Target, a transposase IS4-like domain-containing protein from Bacilli: MNKHTTLPNLMQKIVSDEDIQTITEAVGYHDSSRKFTVRTLIDFFLLAAVHEWKSFRHGADVAPTSQLPRFHYSTVANKAKEIPYEIMKRLFALIVSKCNRQTRRSLRFPKPLRIVDSTTVTVGKNRLSWAPDHGERSGMKRHVAYSPEYQSPMDAIETTGLRHDGPVGEALTHPKQILVEDRAYFKIERIDQFAENGQLFVIRMKENVEIHRRHRLQRLVSSDSNVIADFTCQLGTKQCRSKKRHRVVIFRDAHRKEIRVVTNVFDVSAEKMADMYQERWAVEVFFRWIKQYLNVPTLFGTTKNAVYNQLFAAFIAYVLLRWLYDRTEKRTQTTLTFISFVRRVLFGQLPLDWKSEMVAVLFEHAHFYGRSIHNFG

Starting design, a 66-residue minibinder: DFSPEEKAVLKKIKKRFRKLVKELGEDNPETRWLFRFVMILFRGDAPDEDDEPRLFDAFVFSDDDD

Here is the predicted structure of the unmutated complex.
């Protein structure tokens, strides 16, 4: 294990001690500990995620080899319960803002996509009594707004496993982005409200939604098209009918499954509409990746604060590593997958060209922020 | 110690530090953080706080080419 790890040092640079102090004060938390601070908890959970530690005891046993102070495992367990997770959540938002501010991407679509979806973290019965789930299990949901353009989560909301996705998804929208959701978010009233408010959307319809007063849209026929139909209509039964007309596109996915989406985006072809919905797969890949590689199924504590602190730290680790990888990869001659990059960074095994180009990226970043300080100094 | 290929990359990094020091100053927090980060990447460990100024000066302002 490294004496000094790349990830805590990158975190310290992106988020200053002043940033942490400002957020901590805004939340109303007073950190009285000299030895085990908020920064110490952040670094502990970042390392726990990327090194796949198994418990608070495991982390405490190895902490001195990772630039952490020596502490008893009950100290970190108690701090994880004590420190409000809202601090880690605000740090996540700050890091997303800082990491994505400098990025410019070519858009394939009229506006950036915002994929809203959720994933469940479930555990054995009674382990998380504050987070009931269906059946005999405890669980919590992570509702995420995900950007395929940045390959990154942009925002997140935590709920119990019993909370319905639709209402939480409304809190994750952005007026300048196209909302993309699966059928769990479909509700006729909500779709009317989105259209009335000028929120652009592409949402998969639930099965058996009635189509009323169908009007086919004119389109050029393509022999390679997977599109079955493109029309406007009102949605629903006589008793629960949409007040507005909406566009519906029906297409087949790669498995020949028929997909029906409702949208208020009219200025693209039906084929591009299908492409926009199919980008939703990126959030499923993201959920699978963090569960597989950032220790998400291995929860250390049992309180809400301890669990959410750990889970937000995993998102922070992802955003930092993804940011560094994406900017470095564009410059290198050799190819690494993202997981190979993460492993090699952690064990000091990066190829020399990757080290050289990663340093170049960091010099460009430092020049930008250092110049601002110097100029106002 | 370092391979010839690593020395060539470090020489390029040295030039970047000299340019950065000229623009921001050697005491700028960005300059010092970058030096610690480079030492982590190439030596596996950050310099001690007491040794950092000496090691920085030796690396950045040395004309030593192998």
């Amino acid at each position: 294990m490294n004496k000094h790890t790349t990830l805590p040092n990158l975190m310290q640079k992106i988020v200053s001690d002043e940033d942490i102090q400002t957020i901590t004060e805004a939340v109303g938390y007073h950190d009285s500990s000299r030895k085990f601070t908020v920064r110490t908890l952040i670094d502990f959970f970042l390392l726990a995620a990327v090194h796949e530690w198994k418990s608070f005891r495991h982390g405490a046993d190895v902490a001195p080899t990772s630039q952490l102070p020596r502490f008893h495992y009950s100290t970190v367990a108690n701090k994880a319960k004590e420190i409000p997770y809202e601090i880690m959540k605000r740090l996540f938002a700050l890091i997303v803002s800082k990491c994505n501010r400098q990025t410019r991407r070519s858009l394939r679509f009229p506006k950036p996509l915002r994929i809203v979806d959720s994933t469940t973290v479930t555990v054995g019965k009674n382990r998380l009594s504050w987070a009931p789930d269906h059946g005999e299990r405890s669980g919590m949901k992570r509702h995420v707004a995900y950007s395929p353009e940045y390959q990154s989560p942009m925002d997140a909301i935590e709920t119990t496993g019993l909370r319905h996705d639709g209402p939480v998804g409304e809190a994750l929208t952005h007026p300048k982005q196209i909302l993309v959701e699966d059928r769990a978010y479909f509700k006729i009233e909500r779709i009317d409200q989105f259209a009335e408010n000028g929120q652009l959307f592409v949402i998969r319809m639930k099965e058996n939604v009635e189509i009323h007063r169908r009007h086919r849209l004119q389109r050029l026929v393509s022999s390679d098209s997977n599109v079955i139909a493109d029309f406007t209509c009102q949605l629903g039964t006589k008793q629960c009918r949409s007040k507005k007309r909406h566009r519906v596109v029906i297409f087949r996915d790669a498995h020949r499954k028929e997909i029906r989406v409702v949208t208020n985006v009219f200025d693209v072809s039906a084929e591009k509409m299908a492409d926009m919905y199919q980008e939703r797969w990126a959030v499923e890949v993201f959920f699978r990746w963090i569960k597989q590689y950032l220790n998400v199924p291995t929860l250390f504590g049992t309180t809400k604060n301890a669990v959410y602190n750990q889970l937000f730290a995993a998102f922070i680790a992802y955003v930092l590593l993804r940011w560094l990888y994406d900017r470095t990869e564009k410059r290198t001659q050799t190819t690494l997958t993202f997981i190979s990059f993460v492993r090699r960074v952690l064990f000091g095994q990066l190829p020399l060209d990757w080290k050289s180009e990663m340093v170049a990226v960091l010099f460009e970043h430092a020049h930008f922020y250092g110049r601002s300080i110097h100029n106002f100094g | 110690d370092f391979s010839p290929e690593e020395k060539a990359v470090l020489k390029k990094i040295k030039k970047r530090f000299r340019k950065l020091v000229k623009e921001l100053g050697e005491d700028n927090p960005e300059t010092r953080w970058l030096f610690r980060f480079v030492m982590i990447l190439f030596r596996g460990d950050a310099p001690d706080e007491d040794d950092e100024p000496r090691l920085f000066d030796a690396f950045v302002f040395s004309d030593d080419d192998d």

The site combines the target's N-terminal region, including Asn9 and Lys13, with a helical stretch near its C-terminus that presents Leu352, Val359, Leu362, Phe363 and His367. The binder's first helix lies along the C-terminal stretch, and its second spans both regions. All structures and effects on binding here are computed predictions, presumably reasonable but not measured. Each mutant is built on, and compared with, the best design so far, called the baseline.

The first mutant combines L24M and V38L. Binder Leu24, in the first helix, touches target Gly370, and Val38, in the second, touches target Val359. Carrying both mutations, the binder is predicted to bind far more weakly, so the baseline stands. Met24 adds target Ala366 and Leu38 adds Phe363, but binder Arg16, Leu20 and Glu30 each lose a contact. The longer side chains may gain their contacts by displacing neighbors.

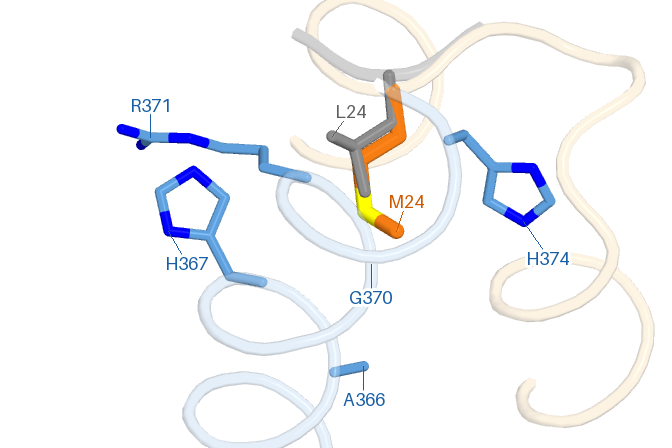
L24M beside target Ala366, His367 and Gly370, with the old side chain gray, the new one orange and target residues blue. Each close-up shows one of several predicted models, with close polar atoms joined by dashes; the text follows the consensus of the predictions, so the two can differ.

The next mutant pairs L20F with L34A. Binder Leu20 rests against target Phe363 and His367, while Leu34, in the second helix, meets target Leu362, Phe363 and Ala366. Following these mutations, the complex shows greatly impaired predicted binding, and both are dropped. Phe20 trades His367 for Ala366, and Ala34 keeps only Phe363. Alanine plausibly leaves a hydrophobic gap, though its effect cannot be separated from that of the new ring.

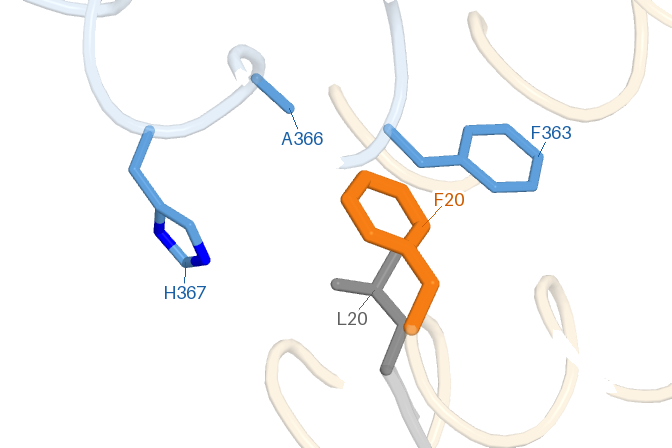
L20F with target Phe363, Ala366 and His367.

F17Y and V38A alter binder Phe17, which touches target Phe363 from the first helix, and Val38, the partner of target Val359. Predicted affinity is sharply diminished, and the baseline stays. The mutant cannot be placed reliably on the target, so there are no new contacts to interpret. A buried hydroxyl or a cavity left by alanine could each be costly.

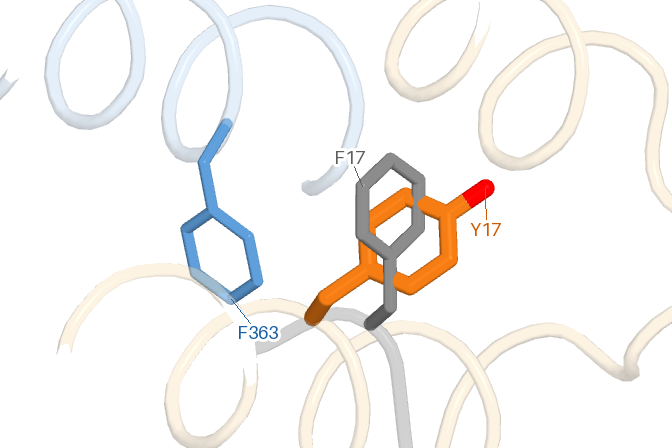
F17Y with target Phe363.

D48E lengthens an acidic binder loop residue that has no consistent contact with the target. The modelled interaction is essentially unaffected, and Asp48 is retained. Glu48 also finds no partner, and although binder Ile40 loses target His4, a conservative change outside the interface seems to matter little.

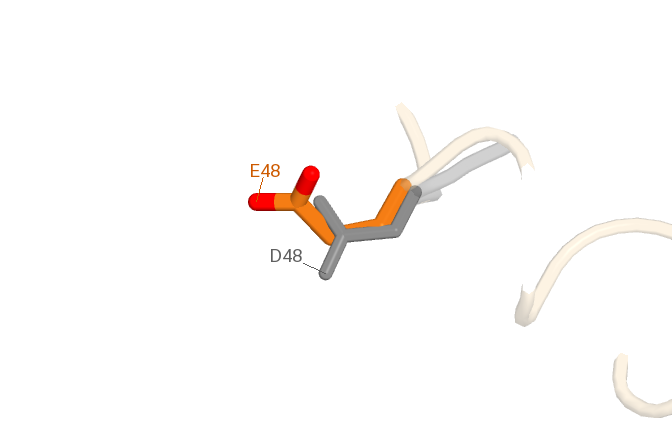
D48E, with no target residue near enough to be drawn.

K12I replaces a first-helix lysine that makes no lasting contact with the target. The mutant is expected to bind about as strongly as the baseline and is not kept. Ile12 does not engage the target either, suggesting that a hydrophobic side chain adds little without a surface to cover.

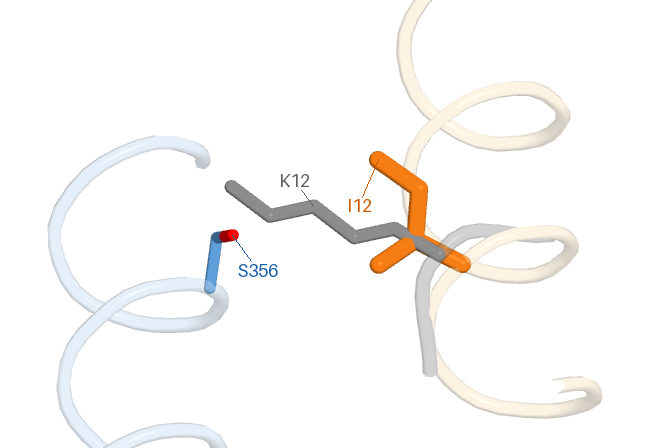
K12I with target Ser356.

R16D and W33A come together. Binder Arg16, in the first helix, touches target Ala360 and Phe363 and lies near the similarly charged Arg331. Binder Trp33, in the second, covers target Asn9, Leu10, Lys13 and Leu362 and hydrogen-bonds to the Asn9 backbone. Relative to the baseline, predicted binding improves, and both mutations are carried forward. Asp16 keeps Phe363, and Ala33 touches target Gln12 and Lys13. Binder Arg36 gains a hydrogen bond to Asn9, while Ile40 loses target His4 and Asn9. Relief of charge repulsion and room for Arg36 are both plausible reasons, but neither mutation is tested alone.

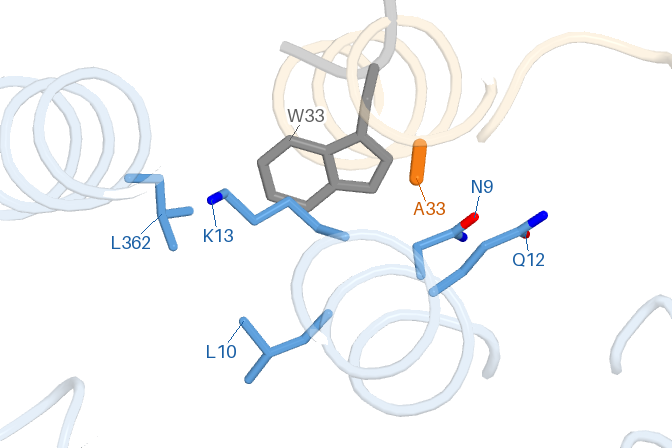
W33A with target Asn9, Leu10, Gln12, Lys13 and Leu362.

A33L enlarges the new alanine, which sits against target Gln12 and Lys13. With this mutation, the binder is impaired in predicted binding, so Ala33 stays. Leu33 reaches the same partners, while binder Arg36 loses its packing against target Asn9 and Ile40 shifts from target Thr5 to Asn9. Bulk at position 33 probably hinders the fit of its neighbors.

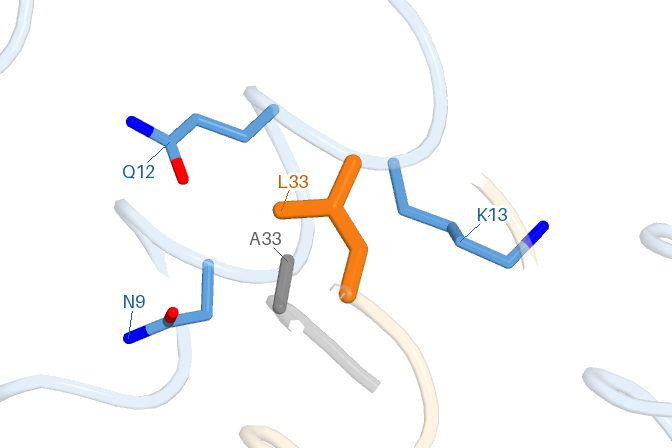
A33L with target Asn9, Gln12 and Lys13.

E30Q neutralizes binder Glu30, in the second helix, which formed a salt bridge with target Lys13 in the starting design and now simply touches it. After this mutation, the complex shows improved computed binding and becomes the baseline. Gln30 keeps that contact, hydrogen-bonds to the Lys13 backbone and reaches target Ser16. The likely advantage is that an amide can donate a hydrogen bond to a backbone carbonyl, which a carboxylate cannot.

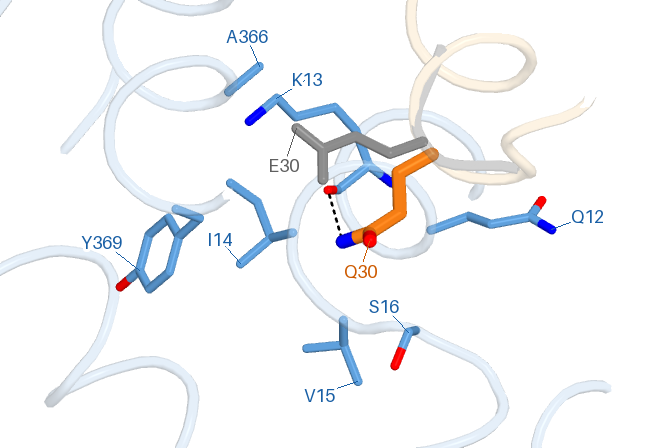
E30Q with target Lys13, Ile14, Ser16 and Ala366.

E6Y and D45W introduce two aromatic rings. Binder Glu6, in the first helix, touches target Leu352, and loop residue Asp45 grazes target Lys3 and His4. Predicted affinity remains at about the baseline level, and neither mutation is adopted. Tyr6 keeps Leu352, and Trp45 meets target Met1. Binder Gln30 gains a hydrogen bond to the target Ile14 backbone, while Leu41 loses packing against target Lys355, so gains and losses may cancel.

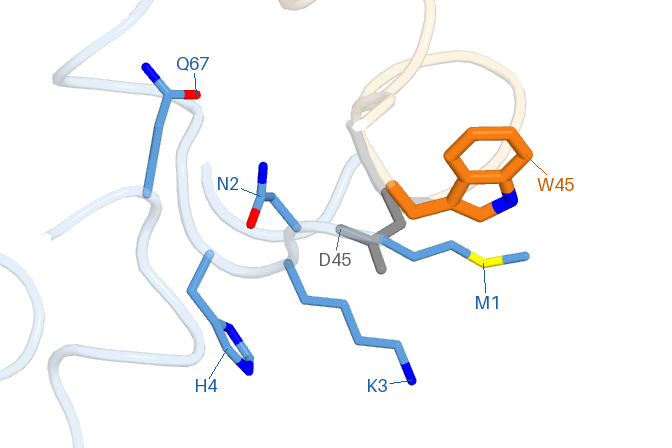
D45W with target Met1, Lys3 and His4.

P29Y and F37I both fall in the binder's second helix. Pro29 has no regular partner, whereas Phe37 lies against target Thr6, Leu10, Met358 and Leu362. The predicted interaction benefits, and this mutant becomes the baseline. Tyr29 reaches target Ser16, and Ile37 touches Asn9 and Leu362. Binder Gln30 exchanges its earlier contacts for a hydrogen bond to the target Lys13 side chain and packing against Ala366. The helix may settle differently without the proline or the bulky phenylalanine, but the credit belongs to the pair.

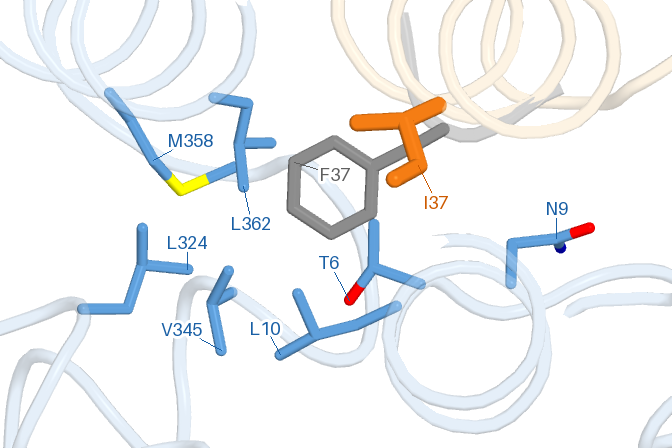
F37I with target Thr6, Asn9, Leu10, Met358 and Leu362.

L34F enlarges binder Leu34, now in contact with target Lys13, Leu362 and Phe363. The mutant is predicted to bind much less strongly than the baseline and is discarded. Phe34 exchanges Lys13 for target Val359. Binder Lys19 and Tyr29 gain contacts, but Ile13 and Phe17 lose target Phe363, and Leu20 loses target His367. The ring probably crowds the first helix out of position.

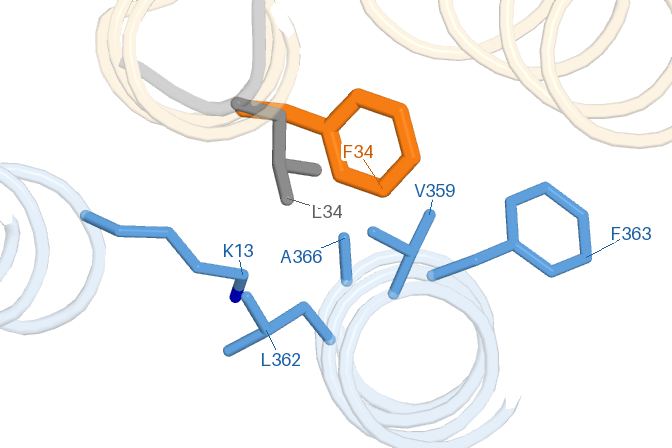
L34F with target Lys13, Val359, Leu362 and Phe363.

R36N is paired with A46Y. Binder Arg36 hydrogen-bonds to target Asn9 and Gln12, and loop residue Ala46 touches target His4. Computed binding deteriorates, leaving the baseline in place. Asn36 bonds only to Asn9, while Tyr46 keeps His4 and adds target Gln67. Binder Asp45 loses a hydrogen bond to the His4 backbone, and Ile13 and Leu20 lose some packing. Either asparagine's shorter reach or a disturbed loop could be responsible.

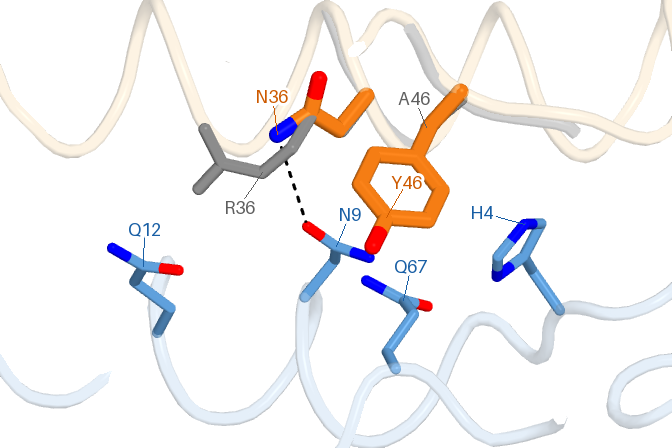
R36N and A46Y with target His4, Asn9, Gln12 and Gln67.

E23Q and I37V alter binder Glu23, which hydrogen-bonds to target His367 from the first helix, and Ile37, which touches target Asn9 and Leu362. Carrying both, the binder is about unchanged in predicted binding, and neither is kept. Gln23 preserves the bond and adds another to the His367 backbone, while Val37 trades Leu362 for target Leu10. These conservative mutations may each be harmless, or may offset one another.

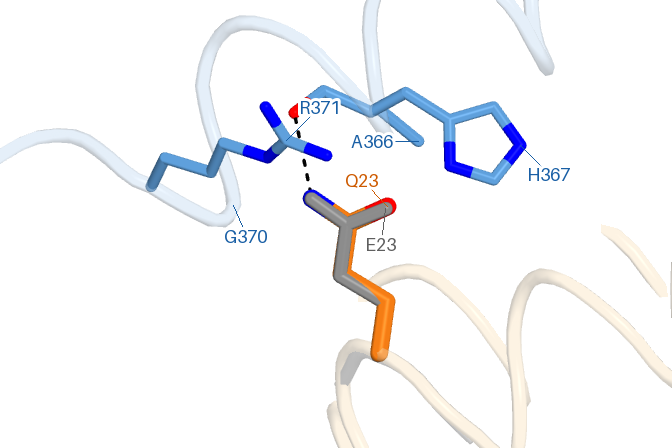
E23Q with target Ala366, His367, Gly370 and Arg371.

L20T puts a small polar residue where binder Leu20 touches target Phe363, Ala366 and His367. Following the mutation, the complex shows much the same modelled binding, and Leu20 stays. Thr20 keeps Phe363 and hydrogen-bonds to His367, which binder Lys19 now touches and Glu23 releases. One hydrogen bond appears to substitute for another.

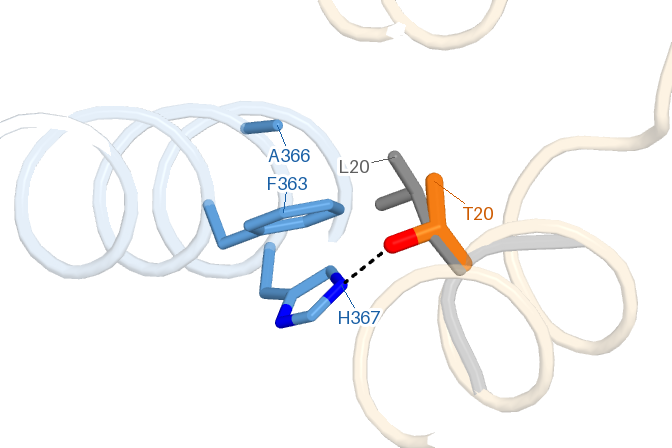
L20T with target Phe363, Ala366 and His367.

The best design carries R16D, P29Y, E30Q, W33A and F37I. Its interface is confidently modelled, and it is predicted to bind far better than the starting design.

Final sequence: DFSPEEKAVLKKIKKDFRKLVKELGEDNYQTRALFRIVMILFRGDAPDEDDEPRLFDAFVFSDDDD

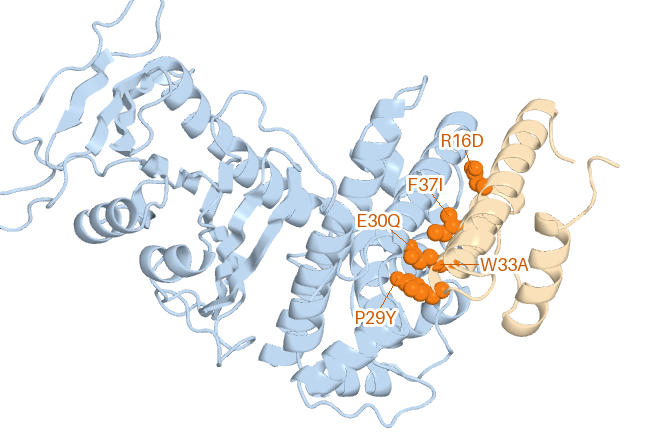
The final complex, with the target pale blue, the binder pale orange and side chains that differ from the start as orange spheres.

The predictions favor a binder whose Ile13, Phe17, Leu34, Ile37 and Val38 form a closely fitted hydrophobic surface over target Val359, Leu362 and Phe363. Binder Val9, Leu41 and Phe42 extend that surface, though they are untested. Leucine suits position 34, where phenylalanine is very costly. Shrinking that residue, resizing Val38 or adding a hydroxyl to Phe17 also looks risky, but only on the evidence of double mutants.

Around this core, the predictions favor a small residue at binder position 33 and a neutral amide at 30. Paired mutations also support aspartate over arginine at 16, near target Arg331, along with tyrosine at 29, a branched aliphatic residue at 37 and a long hydrogen-bond donor at 36. Position 20 accepts leucine or threonine, and target His367 can take its hydrogen bond from position 20 or 23. Larger side chains at the margins bring no predicted gain in the loop mutants tried, and bulk that displaces neighboring contacts is best avoided.